The target was a bacterial acylphosphatase.

Target sequence: MAIAKRLIISGRVQGVGFRYFAQSTALAYKLKGWVRNLSDGTVELHVEGEESNYESFKQALRDGNRFVGVEHIHETESSEEGHRKFDIRY

Starting nanobody, numbered sequentially rather than by an antibody scheme: EVQLVESGGGLVQPGGSLRLSCAASGRTIVHYTLAWYRQAPGKGRELVAGISVLNDTKYADSVKGRFTISRDNAKNTLYLQMNSLRPEDTAVYYCAAVPVGYSGGLSYEESAMEYWGQGTLVTVSS

Predicted complex (target, then binder):
Amino acid sequence: MAIAKRLIISGRVQGVGFRYFAQSTALAYKLKGWVRNLSDGTVELHVEGEESNYESFKQALRDGNRFVGVEHIHETESSEEGHRKFDIRY
Amino acid sequence: EVQLVESGGGLVQPGGSLRLSCAASGRTIVHYTLAWYRQAPGKGRELVAGISVLNDTKYADSVKGRFTISRDNAKNTLYLQMNSLRPEDTAVYYCAAVPVGYSGGLSYEESAMEYWGQGTLVTVSS
């Protein structure tokens, strides 16, 4: 089942390569959308794709990596925007 | 940190079969791209097979139809079923892993792999 979600992510997520981590992880899970930094130190994502792949993607973000540390993911429902790739926005 | 330990290697006659296992510890492999590589004496290490987090598989041409890669995330284990073995399959076999979010991992570049096992020797000889 296809989904569209908006995420606001807090933690050690700016200045640590998070946007590239998110983009590469989304590619691995065949998800579309975008990621951008917000001025308050959080990161915003829009994610579209298969629900089970999205759930795996979200867990991969929670697991993080050596440099990325996710403390909280605030998830809301969103509308499909028709993205064909997963972009980093500035 | 992930530790990888291969097992199941040994001596087998041509036409025989072996099943290699790669037990992972330290972290779950659920979000990892996994692969088997091999290195024959005097040669470089080459990709044998790879498996993505979505179970998409890739095989070297020399092993297609004879080898099958699989993963069991619940057991934290990667497998390689090798059938119809030939003398040219003789090599040390290595399992390798890289977490998702690493750009070279989906192409199975050797340099993209972050964790490596110690290797298990497979000898195919009469």
């Amino acid at each position: 089942m296809a989904i569209a979600k908006r995420l606001i992510i807090s933690g050690r997520v700016q200045g640590v390569g998070f946007r590239y981590f998110a983009q590469s992880t989304a590619l691995a899970y065949k998800l579309k959308g975008w990621v951008r930094n917000l001025s308050d130190g959080t990161v915003e994502l829009h994610v579209e794709g298969e629900e089970s792949n999205y759930e795996s993607f979200k867990q991969a973000l929670r697991d993080g990596n050596r440099f990325v540390g996710v403390e909280h993911i605030h998830e809301t429902e969103s509308s499909e925007e028709g993205h064909r790739k997963f972009d980093i926005r500035y | 940190e992930v530790q990888l330990v291969e097992s199941g290697g040994g001596l087998v006659q041509p036409g025989g079969s072996l099943r290699l296992s790669c037990a992972a510890s330290g972290r779950t492999i659920v979000h990892y791209t996994l692969a088997w590589y091999r290195q024959a004496p005097g040669k470089g290490r080459e990709l044998v097979a790879g498996i993505s987090v979505l179970n998409d598989t890739k095989y070297a041409d020399s092993v297609k139809g004879r080898f099958t890669i699989s993963r069991d995330n619940a057991k934290n284990t990667l497998y390689l079923q090798m059938n119809s073995l030939r003398p040219e399959d003789t090599a040390v076999y290595y399992c390798a892993a890289v977490p998702v979010g690493y750009s070279g991992g989906l192409s199975y570049e050797e340099s993209a792999m972050e964790y490596w096992g110690q290797g298990t020797l497979v000898t195919v000889s009469s």

All structures and binding effects described here were predicted by computation, and none was measured in a laboratory.

## Mutant 1: Asp56Ser

Asp56Ser, placed in CDR2 of the starting design, seemed in the prediction highly unfavorable to binding. Asp56 had formed a salt bridge with target Lys30, which a short, neutral serine cannot reproduce. The mutant could not be placed reliably on the target, suggesting that the charge pair was an important anchor. The starting design remained the current lead.

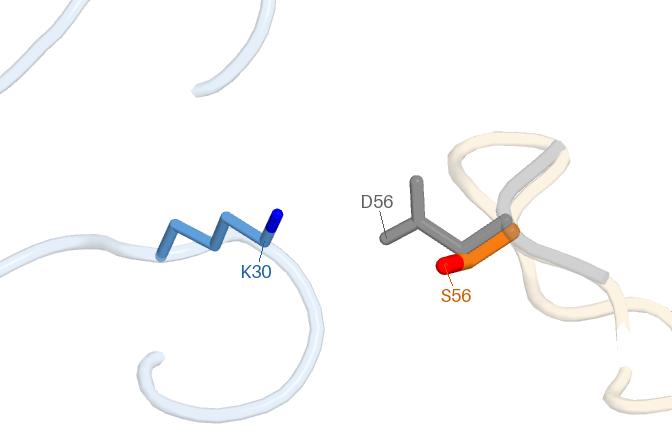
Asp56Ser beside target Lys30, with the old side chain in gray, the new one in orange and target residues in blue. Each close-up shows one of several predicted models, with close polar atoms joined by dashes; the discussion ignores those that don't recur across predictions.

## Mutant 2: Ser103Ile

Once Ser103Ile was introduced into CDR3, the predicted interaction strengthened. Serine had made no lasting contact, whereas isoleucine grazed target Ser24 and Leu27. The larger, nonpolar side chain may have covered a little of that helix surface, although the contact was light. This mutant became the current lead.

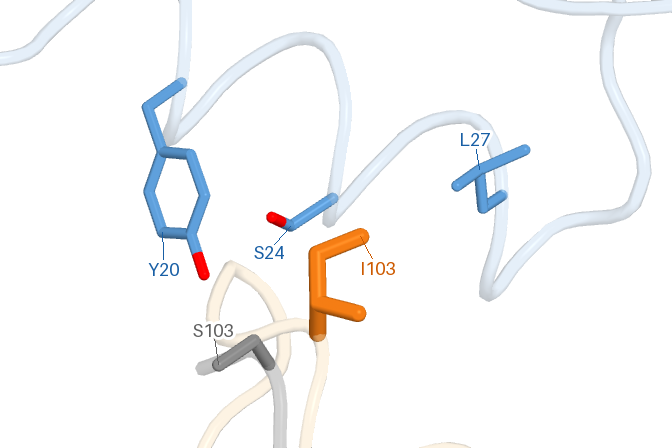
Ser103Ile with target Tyr20, Ser24 and Leu27.

## Mutant 3: Gly101Ile

For Gly101Ile in CDR3, the computed verdict was a large loss. Glycine had lain lightly against target Phe21, Ser24 and Thr25, and with isoleucine no dependable binding mode emerged. There may have been too little room for a side chain, or the loop may have needed a backbone conformation that glycine adopts most easily. Gly101 was retained.

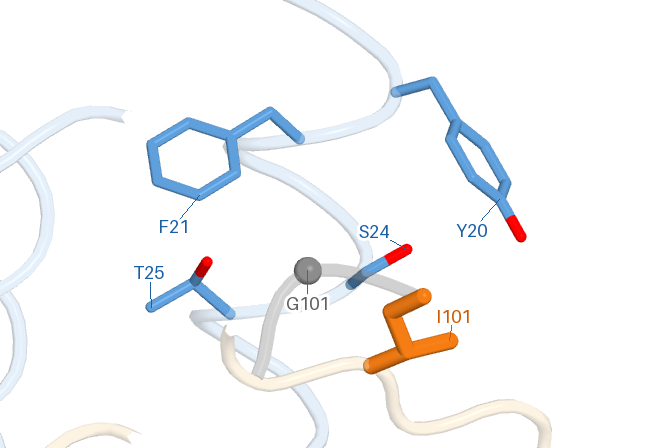
Gly101Ile with target Tyr20, Phe21, Ser24 and Thr25.

## Mutant 4: Pro99Tyr

Pro99Tyr in CDR3 amounted to a predicted improvement. Proline had no persistent partner, but tyrosine packed against target Phe21 and Gly64 and hydrogen-bonded to the backbone of Ala60. An aromatic ring tipped with a hydroxyl suits a site that offers both nonpolar surface and an exposed peptide group. These gains apparently outweighed the loss of contact between binder Val100 and target Ala28, and Tyr99 joined Ile103 in the current lead.

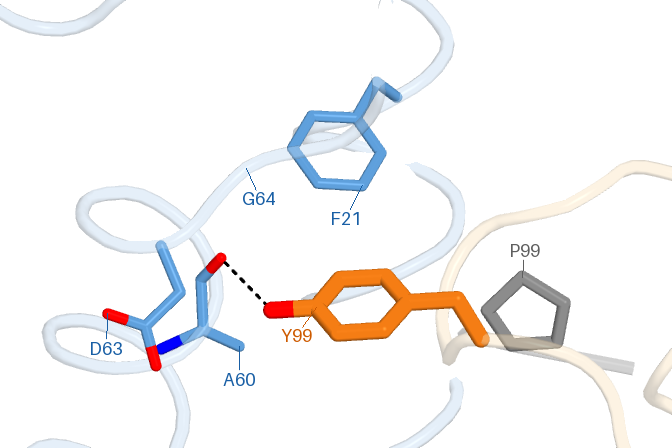
Pro99Tyr with target Phe21, Ala60, Asp63 and Gly64.

## Mutant 5: Tyr99Gly

In terms of predicted binding, Tyr99Gly left the nanobody roughly on par with the current lead. All the tyrosine's contacts vanished, and binder Val100 exchanged its packing against target Tyr29 for Ala28. However, the backbone at binder Val100 and Tyr102 gained hydrogen bonds to target Ser24. Glycine's flexibility perhaps let the loop settle into a compensating arrangement. The lead kept Tyr99.

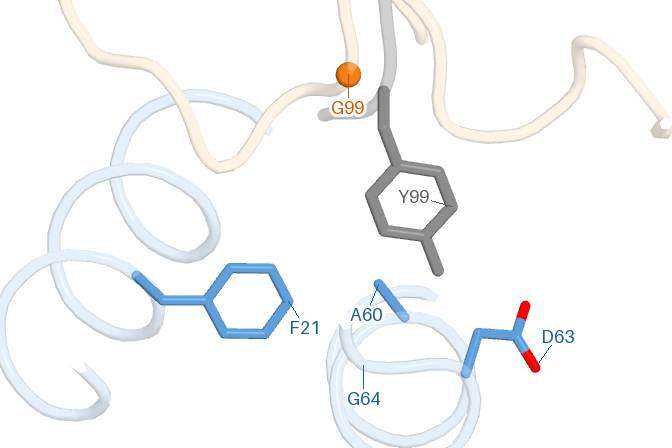
Tyr99Gly with target Phe21, Ala60, Asp63 and Gly64.

## Mutant 6: Tyr99Leu and Leu106Val

Tyr99Leu and Leu106Val, placed together in CDR3, appeared unfavorable to modelled binding. Leucine at 99 only brushed target Phe21, Gly64 and Asn65 and had no hydroxyl to offer Ala60, while valine at 106 preserved the packing against target Ala28.

Elsewhere, binder His31 left target Ser56 and hydrogen-bonded to Asp63, binder Val100 traded target Tyr29 for Ala28, and the backbone of binder Gly104 bonded to target Tyr20. Losing the tyrosine was a plausible cause of the decline, but the two mutations were not separated. Neither was kept.

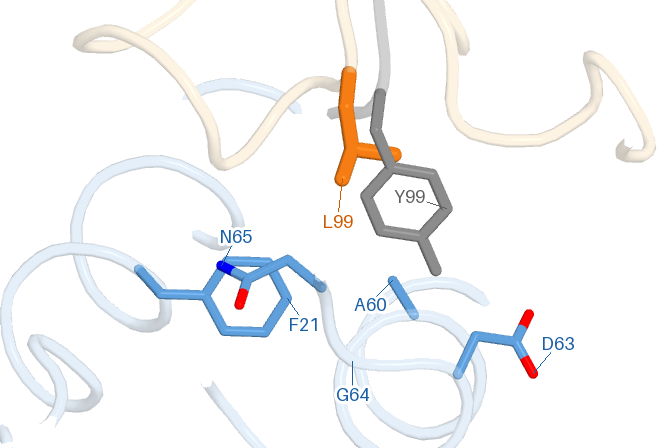
Tyr99Leu with target Phe21, Ala60, Asp63, Gly64 and Asn65.

## Mutant 7: Gly101Gln

With Gly101Gln in place, the computed interaction weakened sharply. Glycine's light touch on target Phe21, Ser24 and Thr25 gave way to a complex with no well-defined geometry. Flexible, polar glutamine thus fared like branched, nonpolar isoleucine, which pointed to space or backbone shape as the constraint. The current lead was unchanged.

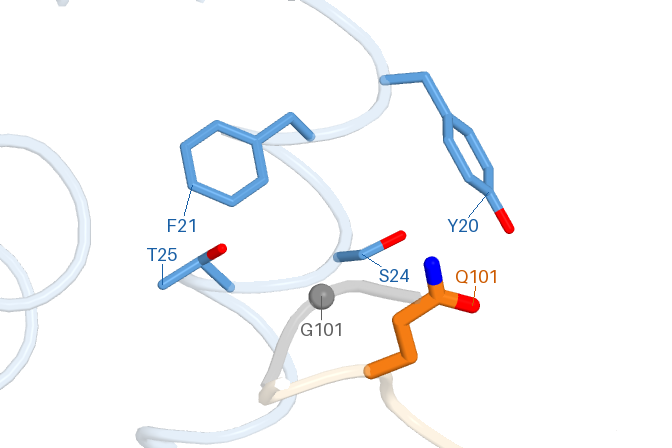
Gly101Gln with target Tyr20, Phe21, Ser24 and Thr25.

## Mutant 8: Tyr99Gln

Tyr99Gln was, in sum, a predicted setback. Glutamine hydrogen-bonded to the backbone of target Gly64 instead of Ala60, but did not reproduce the ring's packing against Phe21 and Gly64. Binder Val100 again shifted from target Tyr29 to Ala28. A polar contact at this position seemed an incomplete substitute for the tyrosine, which stayed in the lead.

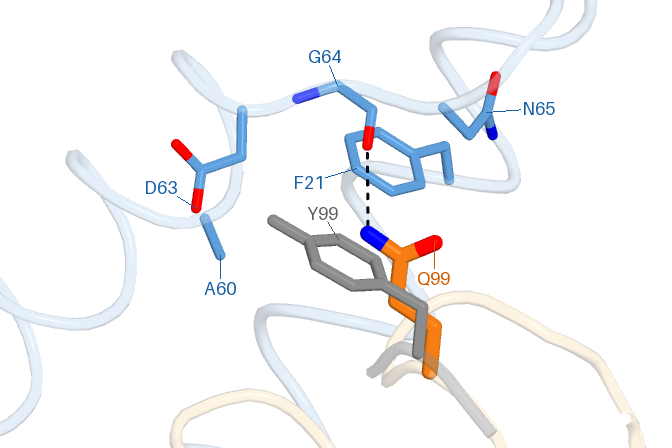
Tyr99Gln with target Phe21, Ala60, Asp63, Gly64 and Asn65.

## Mutant 9: Val53Gln and Tyr99Asn

As a binder, the mutant carrying Val53Gln in CDR2 and Tyr99Asn in CDR3 was predicted to be far inferior to the current lead. Val53 had rested on target Ala28 and Tyr29, and Tyr99 on target Phe21 and Gly64. With amides at both positions, no convincing complex formed. Polar groups probably suited these packing sites poorly, though each mutation's share was unknown, and both were dropped.

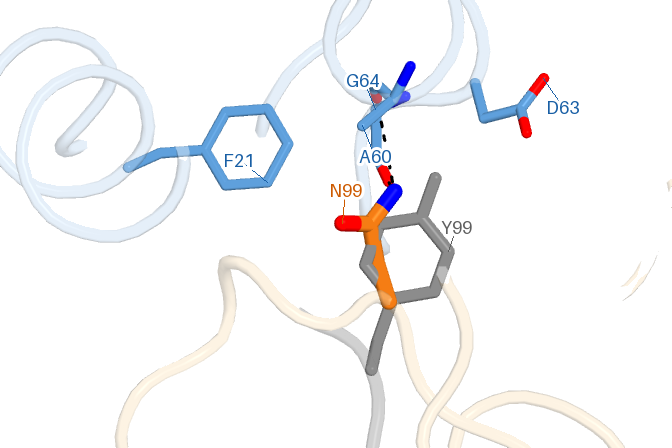
Tyr99Asn with target Phe21, Ala60, Asp63 and Gly64.

## Mutant 10: Val100Ile

Val100Ile, set into CDR3 of the current lead, appeared strongly unfavorable to predicted binding. Isoleucine kept valine's contacts with target Thr25 and Tyr29 and added Ala28. Binder Ile103 gained packing against target Tyr20, while binder His31 gave up target Ser56 for a hydrogen bond to Asp63. These contacts did not explain so large a loss, although the extra methylene may have strained a close fit. Valine was retained.

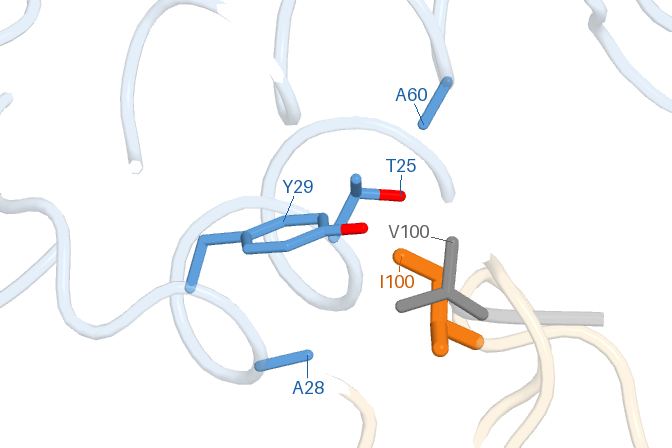
Val100Ile with target Thr25, Ala28, Tyr29 and Ala60.

## Mutant 11: Tyr102Trp

After Tyr102Trp was introduced into CDR3, the modelled interaction persisted essentially unaltered. Tyrosine had packed against Asn65 in a target loop, whereas tryptophan only skimmed it. The larger ring evidently found no additional surface to use, and the lead kept Tyr102.

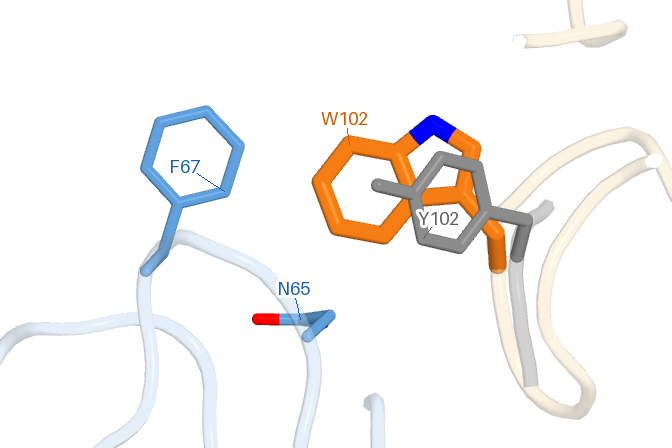
Tyr102Trp with target Asn65 and Phe67.

## Mutant 12: Tyr99Ala

The computed verdict on Tyr99Ala was a loss. Alanine held none of the tyrosine's contacts with target Phe21, Ala60 and Gly64. Binder Val100 moved from target Tyr29 to Ala28, and binder Leu106 picked up target Leu27. The backbone hydrogen bonds to target Ser24 seen with glycine did not appear, which may explain why the two small residues differed. The mutation was not adopted.

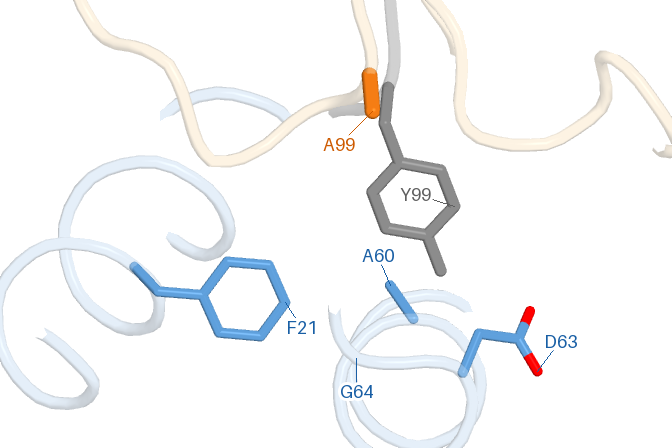
Tyr99Ala with target Phe21, Ala60, Asp63 and Gly64.

## Mutant 13: His31Tyr and Val53Met

His31Tyr in CDR1 and Val53Met in CDR2 added up to a severe predicted setback. His31 had hydrogen-bonded to target Tyr29 and lain against Ser56, Gln59 and Ala60, bridging two helices, while Val53 had met target Ala28 and Tyr29. The mutant had no reliable orientation on the target. Either larger side chain might have crowded the region around Tyr29, and neither was carried forward.

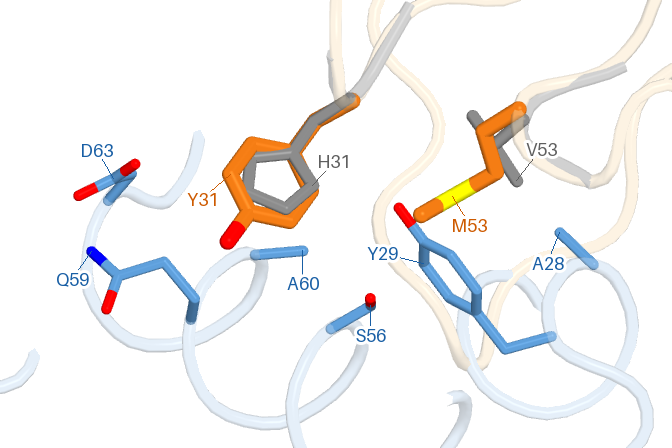
His31Tyr and Val53Met, laid onto the earlier design's pose, with target Ala28, Tyr29, Ser56, Gln59, Ala60 and Asp63.

## Mutant 14: His31Met and Leu106Ala

In expected binding, His31Met in CDR1 with Leu106Ala in CDR3 left the nanobody far behind the current lead. Methionine could not supply histidine's ring or mimic its hydrogen bond to target Tyr29, and alanine was probably too short to reach target Ala28 as leucine had. No trustworthy complex was obtained, and either change could have been responsible. Both were set aside.

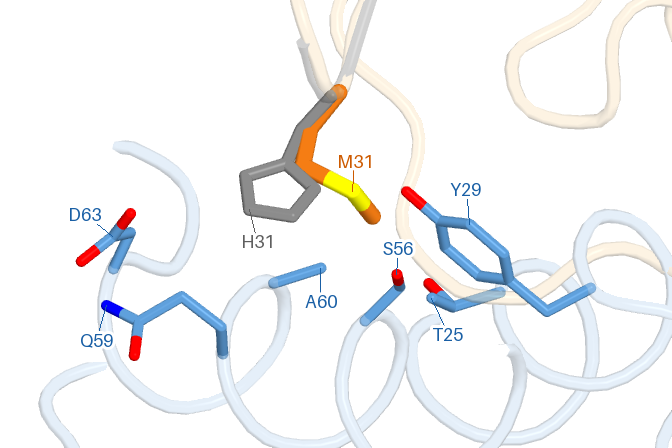
His31Met, superimposed on the earlier design's pose, with target Thr25, Tyr29, Ser56, Gln59, Ala60 and Asp63.

## Mutant 15: Val100Tyr

Val100Tyr seemed, by computation, very unfavorable to binding. Valine had fitted against target Thr25 and Tyr29, one helical turn apart, but the tyrosine mutant could not be positioned with confidence. Together with the isoleucine result, this suggested a site with little tolerance for added bulk. Val100 stayed.

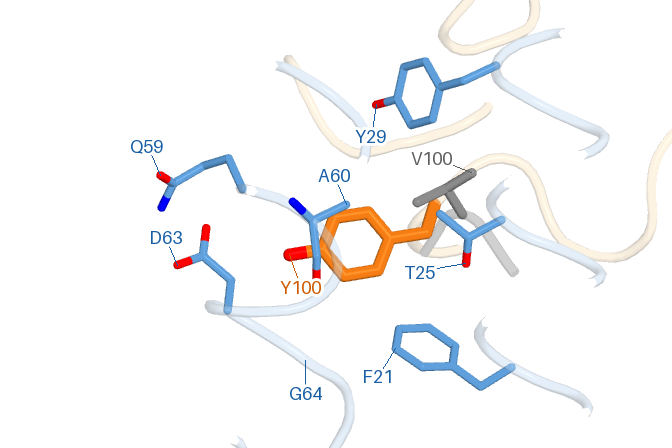
Val100Tyr, laid onto the earlier design's pose, with target Phe21, Thr25, Tyr29, Gln59, Ala60, Asp63 and Gly64.

## Mutant 16: Leu54Asn and Tyr102Gln

Once Leu54Asn entered CDR2 and Tyr102Gln entered CDR3, the predicted interaction weakened greatly. Leu54 had packed against target Tyr29, Lys30 and Asn53, and Tyr102 against target Asn65. With the two amides, the binding mode became uncertain. Lost nonpolar surface was a likely cause, but it could not be assigned to one position. The current lead stood.

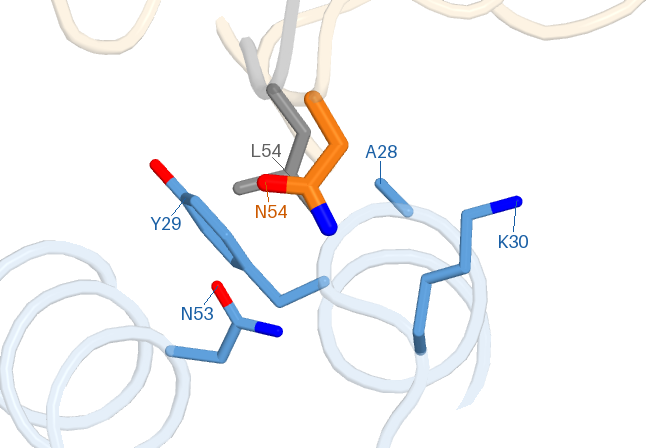
Leu54Asn with target Ala28, Tyr29, Lys30 and Asn53.

## Mutant 17: Val53Asp

For Val53Asp in CDR2, the predicted verdict was a heavy loss. Valine had covered target Ala28 and Tyr29, and the aspartate mutant yielded no credible docked structure. A carboxylate pressed against a methyl group and an aromatic ring would shed water with little compensation, which probably accounted for the result. Valine was kept.

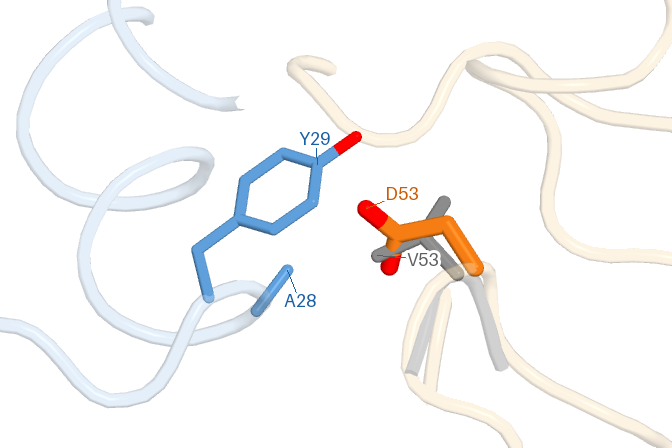
Val53Asp, superimposed on the earlier design's pose, with target Ala28 and Tyr29.

## Mutant 18: Val30Lys and Tyr102Ile

Taken together, Val30Lys in CDR1 and Tyr102Ile in CDR3 were a predicted improvement. The binder's new lysine only grazed target Tyr29, as valine had, and isoleucine took over tyrosine's packing against target Asn65. These nearly unchanged contacts did not explain the gain, and neither mutation could be credited alone. Both entered the current lead.

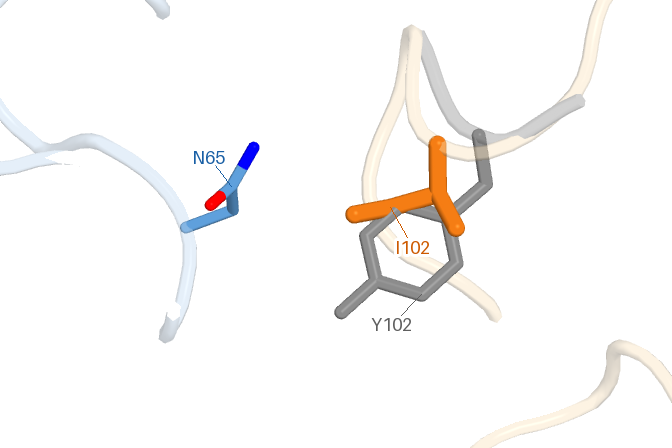
Tyr102Ile with target Asn65.

## The final design

The best design was mutant 18, which carried Val30Lys, Pro99Tyr, Tyr102Ile and Ser103Ile. It was predicted to bind far better than the starting nanobody, and its interface was modelled with moderate confidence.

Final sequence: EVQLVESGGGLVQPGGSLRLSCAASGRTIKHYTLAWYRQAPGKGRELVAGISVLNDTKYADSVKGRFTISRDNAKNTLYLQMNSLRPEDTAVYYCAAVYVGIIGGLSYEESAMEYWGQGTLVTVSS

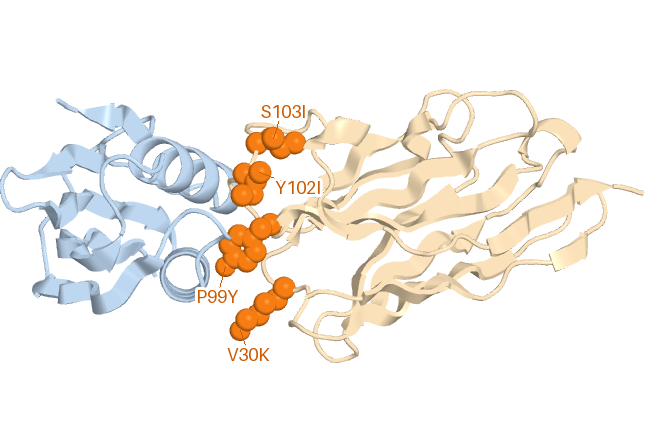
The whole final complex, with the target in pale blue, the binder in pale orange and side chains that differ from the start as orange spheres.

## What this target asked of a binder

The predictions favored a close fit around target Ala28, Tyr29 and Lys30. Compact, nonpolar valines suited binder positions 53 and 100, and aspartate at 56 paired with the target's lysine. Binder Leu54 added packing and His31 linked the two helices, although both were replaced only in double mutants, so their individual requirements were less certain.

In CDR3, the models favored glycine at 101, isoleucine over serine at 103, and tyrosine at 99, which in the final complex packed against target Phe21, Ala60, Gly64 and Asn65 and hydrogen-bonded to the Ala60 backbone. Of the replacements tried at 99, only glycine kept pace. Position 102, beside target Asn65, was more permissive, accepting tyrosine, tryptophan or, alongside Val30Lys, isoleucine. Binder Glu114 formed a salt bridge with target Arg66 in the final model, but its contribution was not tested.

The predictions argued against added bulk at binder positions 100 and 101, a negative charge at 53, loss of the charge at 56, and alanine or glutamine at 99. Exchanging pairs of packing residues for amides was also disfavored. Overall, they favored preserving the original contacts around target Tyr29 while building new ones from CDR3 positions that had made none.